# Minibinder designs against a Nocardioides immobilis OB-fold protein

The starting design was a 92-residue minibinder that laid its first helix across a sheet of the target, a Zn-ribbon domain-containing OB-fold protein from Nocardioides immobilis, and paired its first strand with a target strand. All structures and binding effects were computed, not measured.

Target sequence: MERFPIVEVTAEPELEPYWSAAREGRLVLARCSVCGATPWMPRPFCSTHPRAVVEWIETGGRATIYSWTTVMKGEGVFKDSSPYVLAVVELEDGPRILTNVVTGDDEHLCIGQPVSAVFDHRAAGGSILRFITDDARTGTPLAGAQHGN

Starting binder: GLSPEQQQLIQLAQEFAMMFQMMVQQGQVDPKLNEEKEFEVEVKGKPLKVIVVLKSEEEEKIAGLNVKYMAFEMKAFDGDKKVPMDILFPNQ

Co-folded model of the target and the binder:
């Protein structure tokens, strides 16, 4: 976590179930009661079934790496963090999520590798979802981080 | 039309376009209208240079959420070879 910059967010009131859970280190998603879709980012509506009720479902925060990209020379708040990894992770029975993955010092990422949700609580506007590998979880405690399990 | 190599390059560029959209949503990049943002990336082991430009920006309230519509144009290069089409994509 500390090697990533603090990114401020504005938590929308309509998404309070998500943000409230995130502050407690829990990952919840909105699921369409008709088709079961769980889009990322969470929304209080289903775009395909606009009259359907959405259900806020807690996940275990377990995922696998679907793909990753290394940004060798980048822009924005992460500019001085280059090179860095962007990863798409696939939640168990859930959506794909673009995130940063906290890794061990010399760890190589693999497609299908297990990762778990953790939250960066350093920002005042809300807790930021990241993912962590097993190696990083057991080897390097992170200031301000909480595991999403 | 397009060769298999060109189709692969377009697909890789589109994959980064998706990641770029999420970078903006998460505040990792703050795009400004008509300003080029340049990245050197490696997507599935393939190095690309990517230039992204914010072309338009609108904001709308939907179901109580402020939804920002941004339209981007992306140019991608494999070395000196430009991917044969510009990639246009929305972001919110």
């Amino acid at each position: 976590m500390e090697r990533f910059p603090i990114v401020e967010v504005t938590a929308e009131p309509e998404l309070e179930p998500y943000w409230s859970a995130a502050r407690e280190g829990r990952l919840v998603l909105a699921r369409c009661s008709v088709c079961g879709a769980t889009p990322w980012m969470p929304r209080p509506f289903c775009s395909t079934h606009p009259r359907a009720v959405v259900e806020w479902i807690e996940t275990g925060g377990r995922a696998t790496i679907y793909s990753w990209t290394t940004v060798m020379k980048g822009e924005g708040v992460f500019k001085d963090s280059s090179p860095y990894v962007l990863a798409v992770v696939e939640l168990e029975d859930g959506p794909r999520i673009l995130t940063n993955v906290v890794t061990g010092d010399d760890e190589h990422l693999c497609i299908g590798q297990p990762v778990s949700a953790v939250f960066d609580h350093r920002a005042a506007g809300g807790s930021i979802l990241r993912f962590i590998t097993d190696d990083a979880r057991t080897g390097t405690p992170l200031a301000g981080a909480q595991h999403g399990n | 039309g397009l060769s298999p190599e060109q189709q692969q390059l377009i697909q890789l560029a589109q994959e980064f376009a998706m990641m770029f959209q999420m970078m903006v949503q998460q505040g990792q990049v703050d795009p400004k209208l008509n300003e080029e943002k340049e990245f050197e990336v490696e997507v599935k082991g393939k190095p690309l240079k990517v230039i992204v430009v914010l072309k338009s920006e609108e904001e709308e309230k939907i179901a109580g959420l402020n939804v920002k519509y941004m339209a981007f144009e992306m140019k991608a290069f494999d070395g000196d070879k430009k991917v044969p089409m510009d990639i246009l994509f929305p972001n919110q």

On the binder's helix, M19, M22 and M23 covered a patch around target L86 and L98, and Q26 hydrogen-bonded to the target L98 backbone. Binder E40 and E42 made backbone hydrogen bonds with target T70, M72 and K73, while binder I62 rested on target F45.

Below, target residues are marked as such, and all others belong to the binder. Each design was built on the incumbent, the best design so far, and compared with it.

## E15Y, E40K and Q92Y

The E15Y, E40K, Q92Y variant was scored; the predicted verdict was detrimental. It could not be placed reliably on the target. Helix residue E15 and terminal Q92 had made only glancing contacts, whereas E40 had lain against target K73. A lysine there might repel that neighbor, though its effect was not isolated.

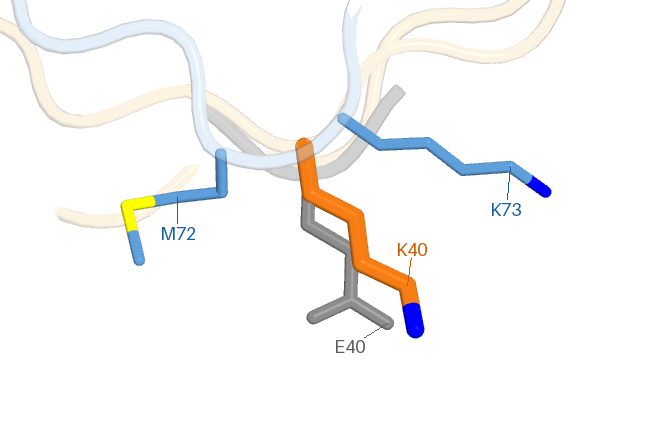
E40K beside target M72 and K73, with the old side chain gray, the new one orange and target residues blue. These views use one predicted model apiece and draw its polar contacts as dashes; the description keeps to bonds found in a majority of the models.

## Q28L, E42A and L65F

Q28L, E42A and L65F were scored together. Predicted verdict: a large gain. Loop residue L28 kept contact with target F78 without glutamine's hydrogen bonds, and A42 preserved the backbone pairing with target T70. On the third strand, L65 had touched target E12 and L15, whereas F65 met target E14, P44 and F45. An aromatic ring plausibly suited that proline and phenylalanine, but credit was shared. This design became the incumbent.

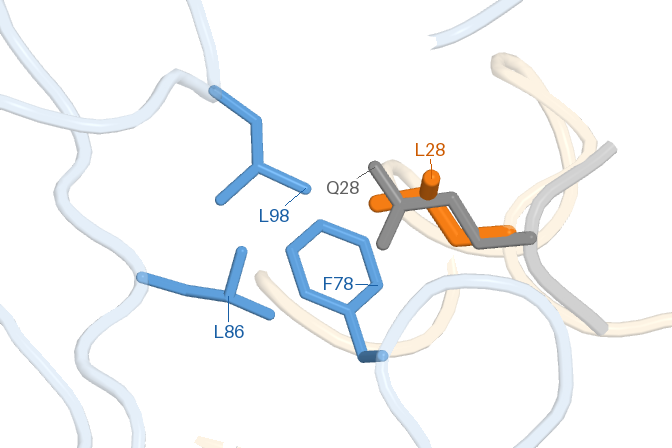
Q28L with target F78, L86 and L98.

## M19Y, E40V and F65D

Seemingly, the M19Y, E40V, F65D variant's predicted affinity was far lower than the incumbent's. No reliable pose emerged. Tyrosine may have crowded M19's site against target S67, W68, T69 and V88, while aspartate brought charge to F65's largely nonpolar site near target E14. E40 had contributed only backbone pairing.

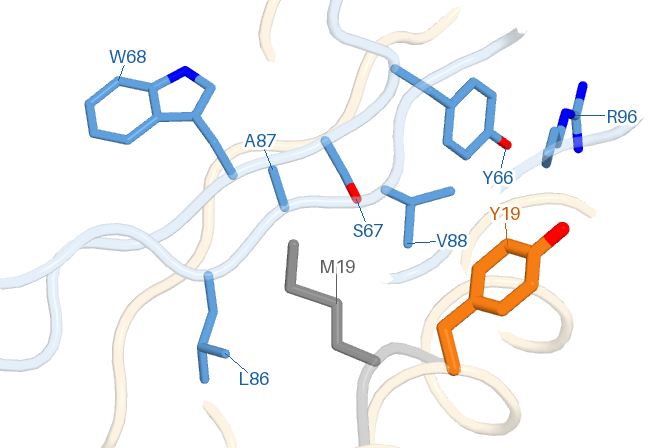
M19Y among target S67, W68, L86 and V88.

## M18D, M22F and Q26S

The outcome of M18D, M22F and Q26S was a large predicted loss of binding. The variant's placement was uncertain. On the helix, M18 had touched target Y66, M22 had nestled against target V88, I97 and L98, and Q26 had hydrogen-bonded to target W40 and L98. Added charge, a rigid ring or shortened reach could each have hurt.

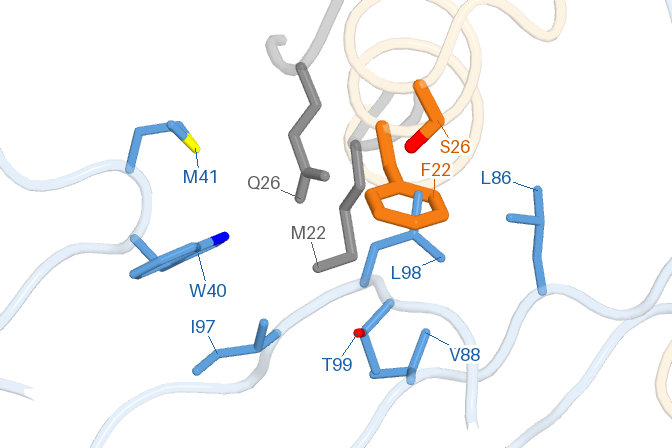
M22F and Q26S near target W40, V88, I97 and L98.

## F16N, M22K and E40D

Swapped into the incumbent, F16N, M22K and E40D severely impaired predicted binding. No dependable complex was obtained. Asparagine removed the helix ring that had touched target T69, and lysine put a charge in M22's hydrophobic site, probably at a cost. E40D shortened an acid on the pairing strand.

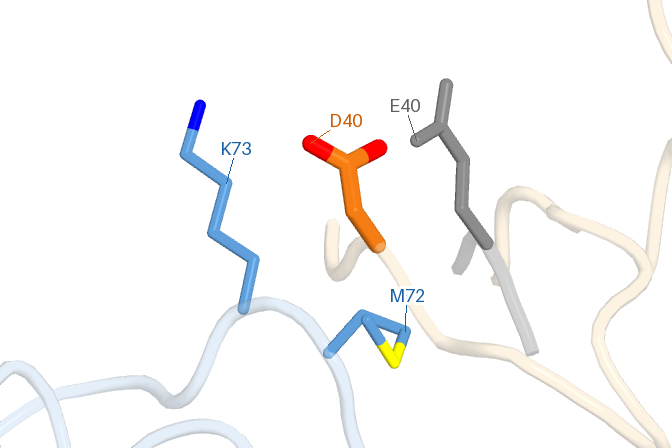
E40D beside target M72 and K73.

## E38L

The E38L variant was scored; the predicted verdict was detrimental. E38, on the first strand, had no lasting target contact, and leucine only grazed target E75. These contacts did not explain the loss.

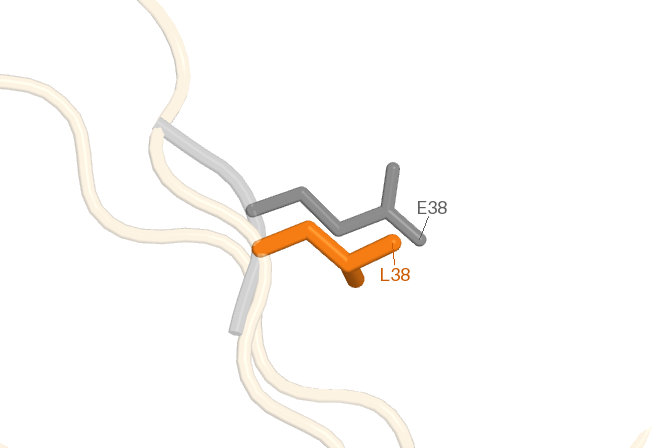
E38L, with no target residue close enough to be drawn.

## K37Y, E40D and Q92F

K37Y, E40D and Q92F were scored together. Predicted verdict: a gain. On the first strand, Y37 rested against target E75 in place of lysine's salt bridge. D40 extended the backbone pairing from target M72 to K73 and lay against that lysine, a reasonable place for an acid. Neither residue at position 92 had steady contact. All three substitutions were carried forward, suggesting that E40D had not by itself caused the earlier loss.

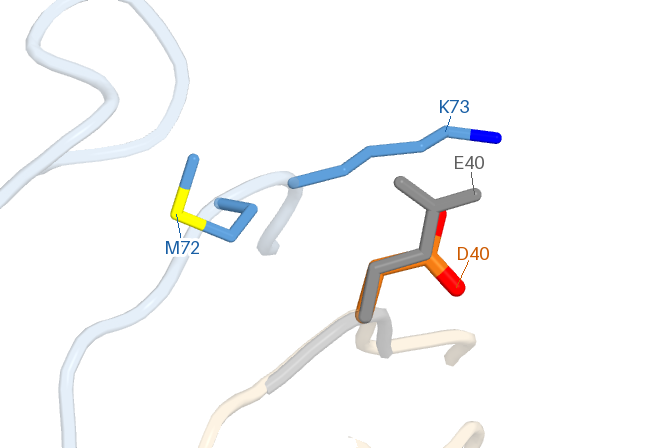
E40D alongside target M72 and K73.

## L88R

Seemingly, the L88R variant's predicted affinity was higher than the incumbent's. Neither side chain at this fourth-strand position held a target contact, so any effect was presumably indirect. Elsewhere, E38 gained a salt bridge with target K73, while F16 and M19 lost some contacts. L88R was kept.

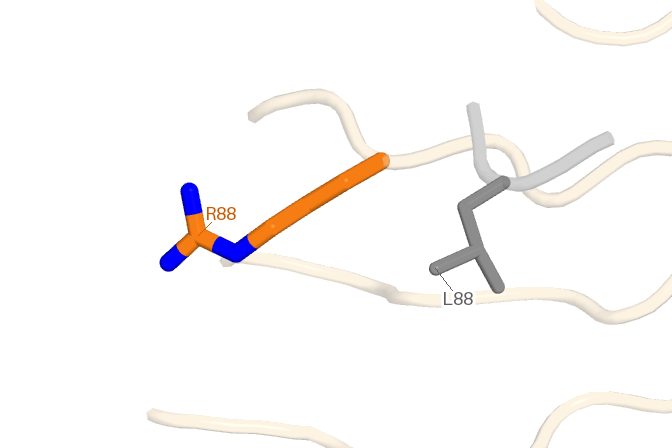
L88R, with no target residue near enough to be shown.

## E15D, D40Q and K44G

The outcome of E15D, D40Q and K44G was a large predicted loss of binding. The shorter D15 lost glutamate's hydrogen bond to target S67. Loop residue K44 had paired with the target W68 backbone and leaned on target W68 and I111; glycine, flexible and lacking a side chain, only brushed that tryptophan. Q40 retained its predecessor's contacts, so the other two were likelier causes.

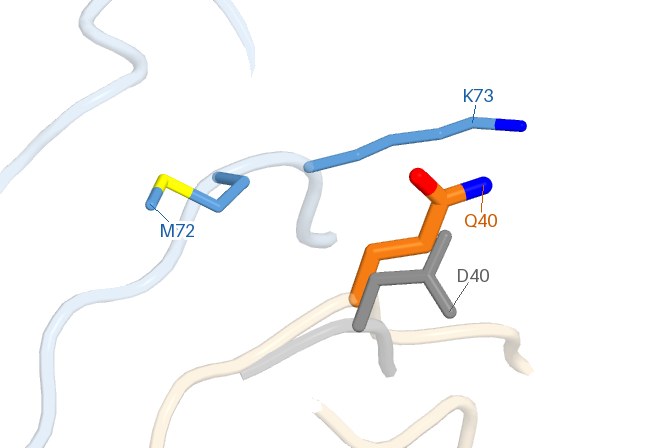
D40Q beside target M72 and K73.

## Q26M, F39I and A42V

Swapped into the incumbent, Q26M, F39I and A42V sharply impaired predicted binding. M26 still touched target M41 and L98 but lacked the amide that had hydrogen-bonded to target W40 and L98. On the first strand, I39 gave up the ring's contact with target G74 and E75. V42 added contact with target M72, while K44 lost its backbone pairing.

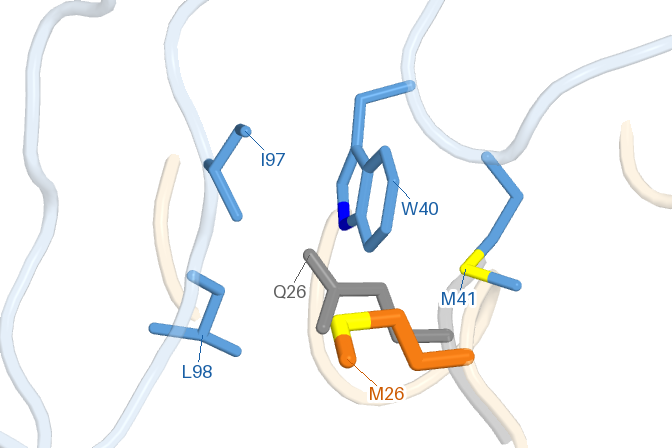
Q26M among target W40, M41, I97 and L98.

## V43S

The V43S variant was scored; the predicted verdict was strongly detrimental. Valine had only skimmed target W68 and T69, and serine skimmed just the tryptophan. However, E15, M22 and Q26 all lost contacts. Valine favors strands and may have braced the binder's fold, keeping the helix in position.

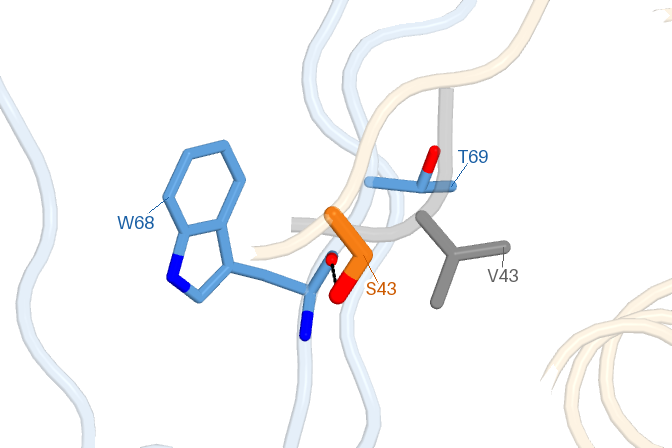
V43S near target W68 and T69.

## Q26M, A42I and F65M

Q26M, A42I and F65M were scored together. Predicted verdict: a loss. M26 again forfeited both hydrogen bonds, and M65 kept target P44 and F45 but lost target E14. Like valine, I42 reached target M72 while K44's pairing with target W68 disappeared, hinting that branching here disturbed the strand's end.

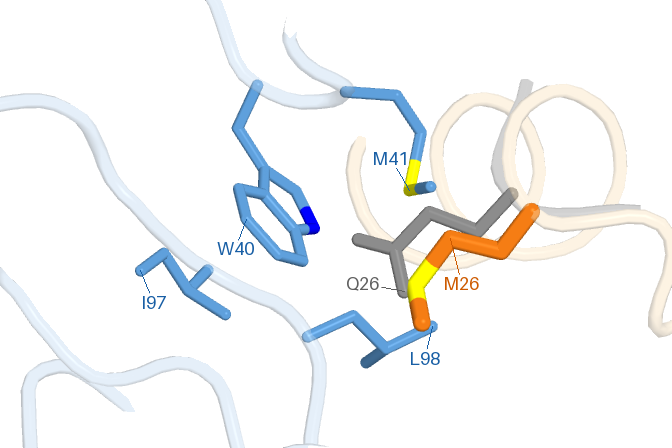
Q26M with target W40, M41, I97 and L98.

## M22Q, F39V and D40E

Seemingly, the M22Q, F39V, D40E variant's predicted affinity was far lower than the incumbent's. Its binding mode was unresolved. Glutamine put a polar amide against target V88, I97 and L98, and valine removed the ring covering target G74 and E75. Both seemed likelier culprits than glutamate, which earlier incumbents had carried.

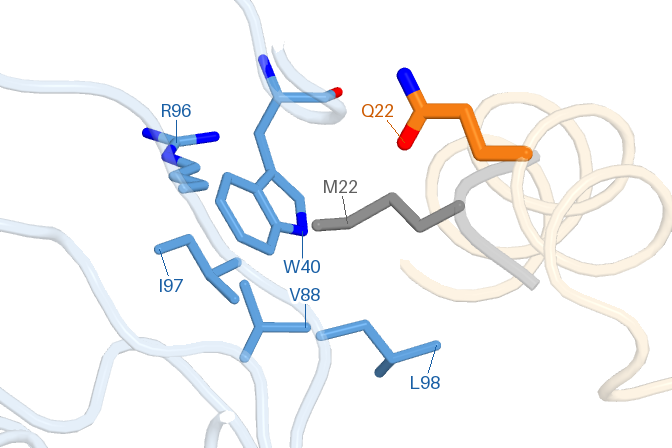
M22Q among target V88, R96, I97 and L98.

## M19S

The outcome of M19S was a large predicted loss of binding. Methionine had spanned target T69, L86 and L98, whereas serine reached only the last. A small polar side chain probably left this hydrophobic patch underfilled.

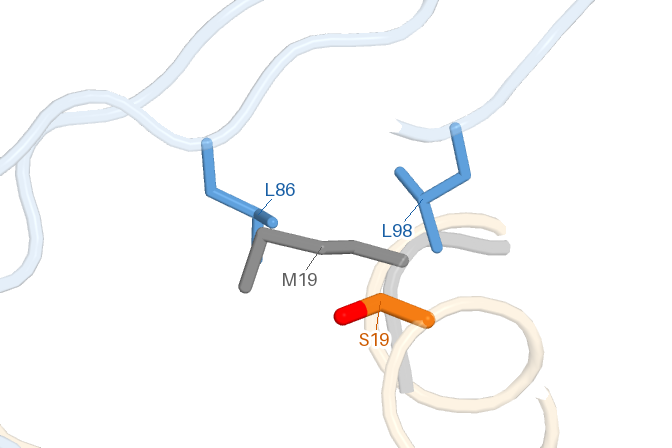
M19S near target L86 and L98.

## L28Q, Y37K and F65E

Swapped into the incumbent, L28Q, Y37K and F65E greatly impaired predicted binding. Q28 lost leucine's contacts with target V77 and F78, and E65 lost all steady contact, possibly repelled by target E14. K37 restored the salt bridge to target E75, which did not rescue the combination.

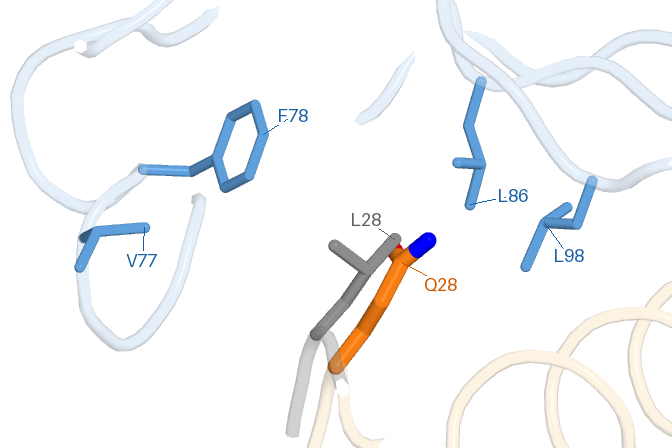
L28Q with target V77, F78, L86 and L98.

## F92Q

The F92Q variant was scored; the predicted verdict was strongly detrimental. Although F92 had no steady contact when introduced, in the incumbent it lay against target R43, F45 and S47. Glutamine only brushed the arginine, suggesting that the ring's broad nonpolar face mattered.

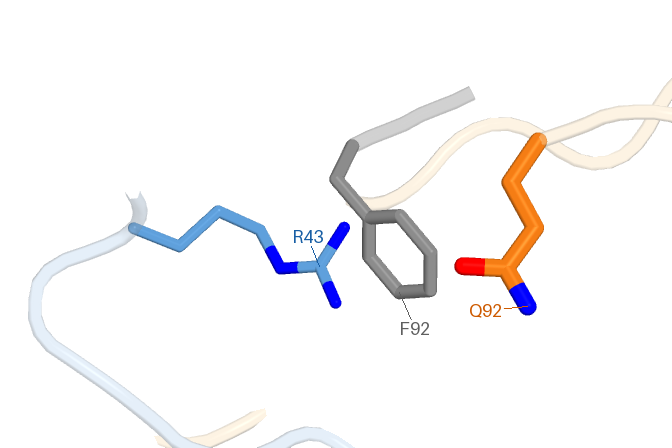
F92Q beside target R43.

## The final design

The best design was the one obtained with L88R, carrying Q28L, K37Y, E40D, E42A, L65F, L88R and Q92F. Its modelled interface was confident, and its predicted binding far exceeded the starting design's.

Final binder: GLSPEQQQLIQLAQEFAMMFQMMVQQGLVDPKLNEEYEFDVAVKGKPLKVIVVLKSEEEEKIAGFNVKYMAFEMKAFDGDKKVPMDIRFPNF

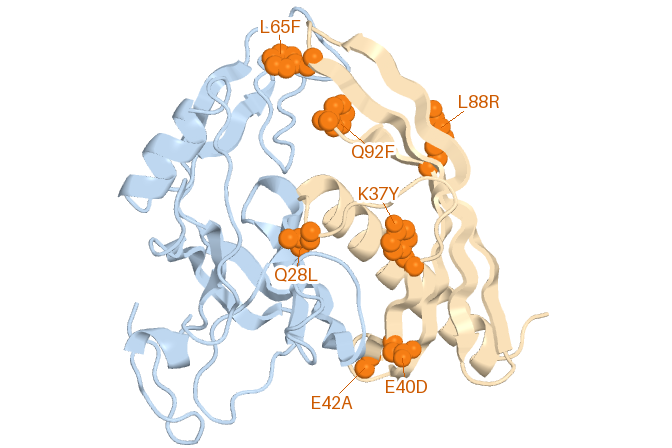
The final complex, with the target pale blue, the binder pale orange and side chains that differ from the start as orange spheres.

## What the target wants

The predictions favored flexible hydrophobic side chains, especially M19 and M22, over target L86, V88 and L98. Beside them, they favored Q26's amide for target W40 and the target L98 backbone, and L28 for target V77 and F78.

They also favored backbone pairing through D40, A42 and K44, supported by V43, with an acid at 38 near target K73 and rings at 37 and 39 by target E75. Around target F45, the preferred side chains were aromatic, at 65 and 92. Arginine beat leucine at 88 without a direct contact.

Single substitutions argued against serine at 19 or 43, leucine at 38 and glutamine at 92. Combined substitutions argued, less conclusively, against polar or aromatic residues at 22, branched residues at 39 or 42, glycine at 44 and acids at 65.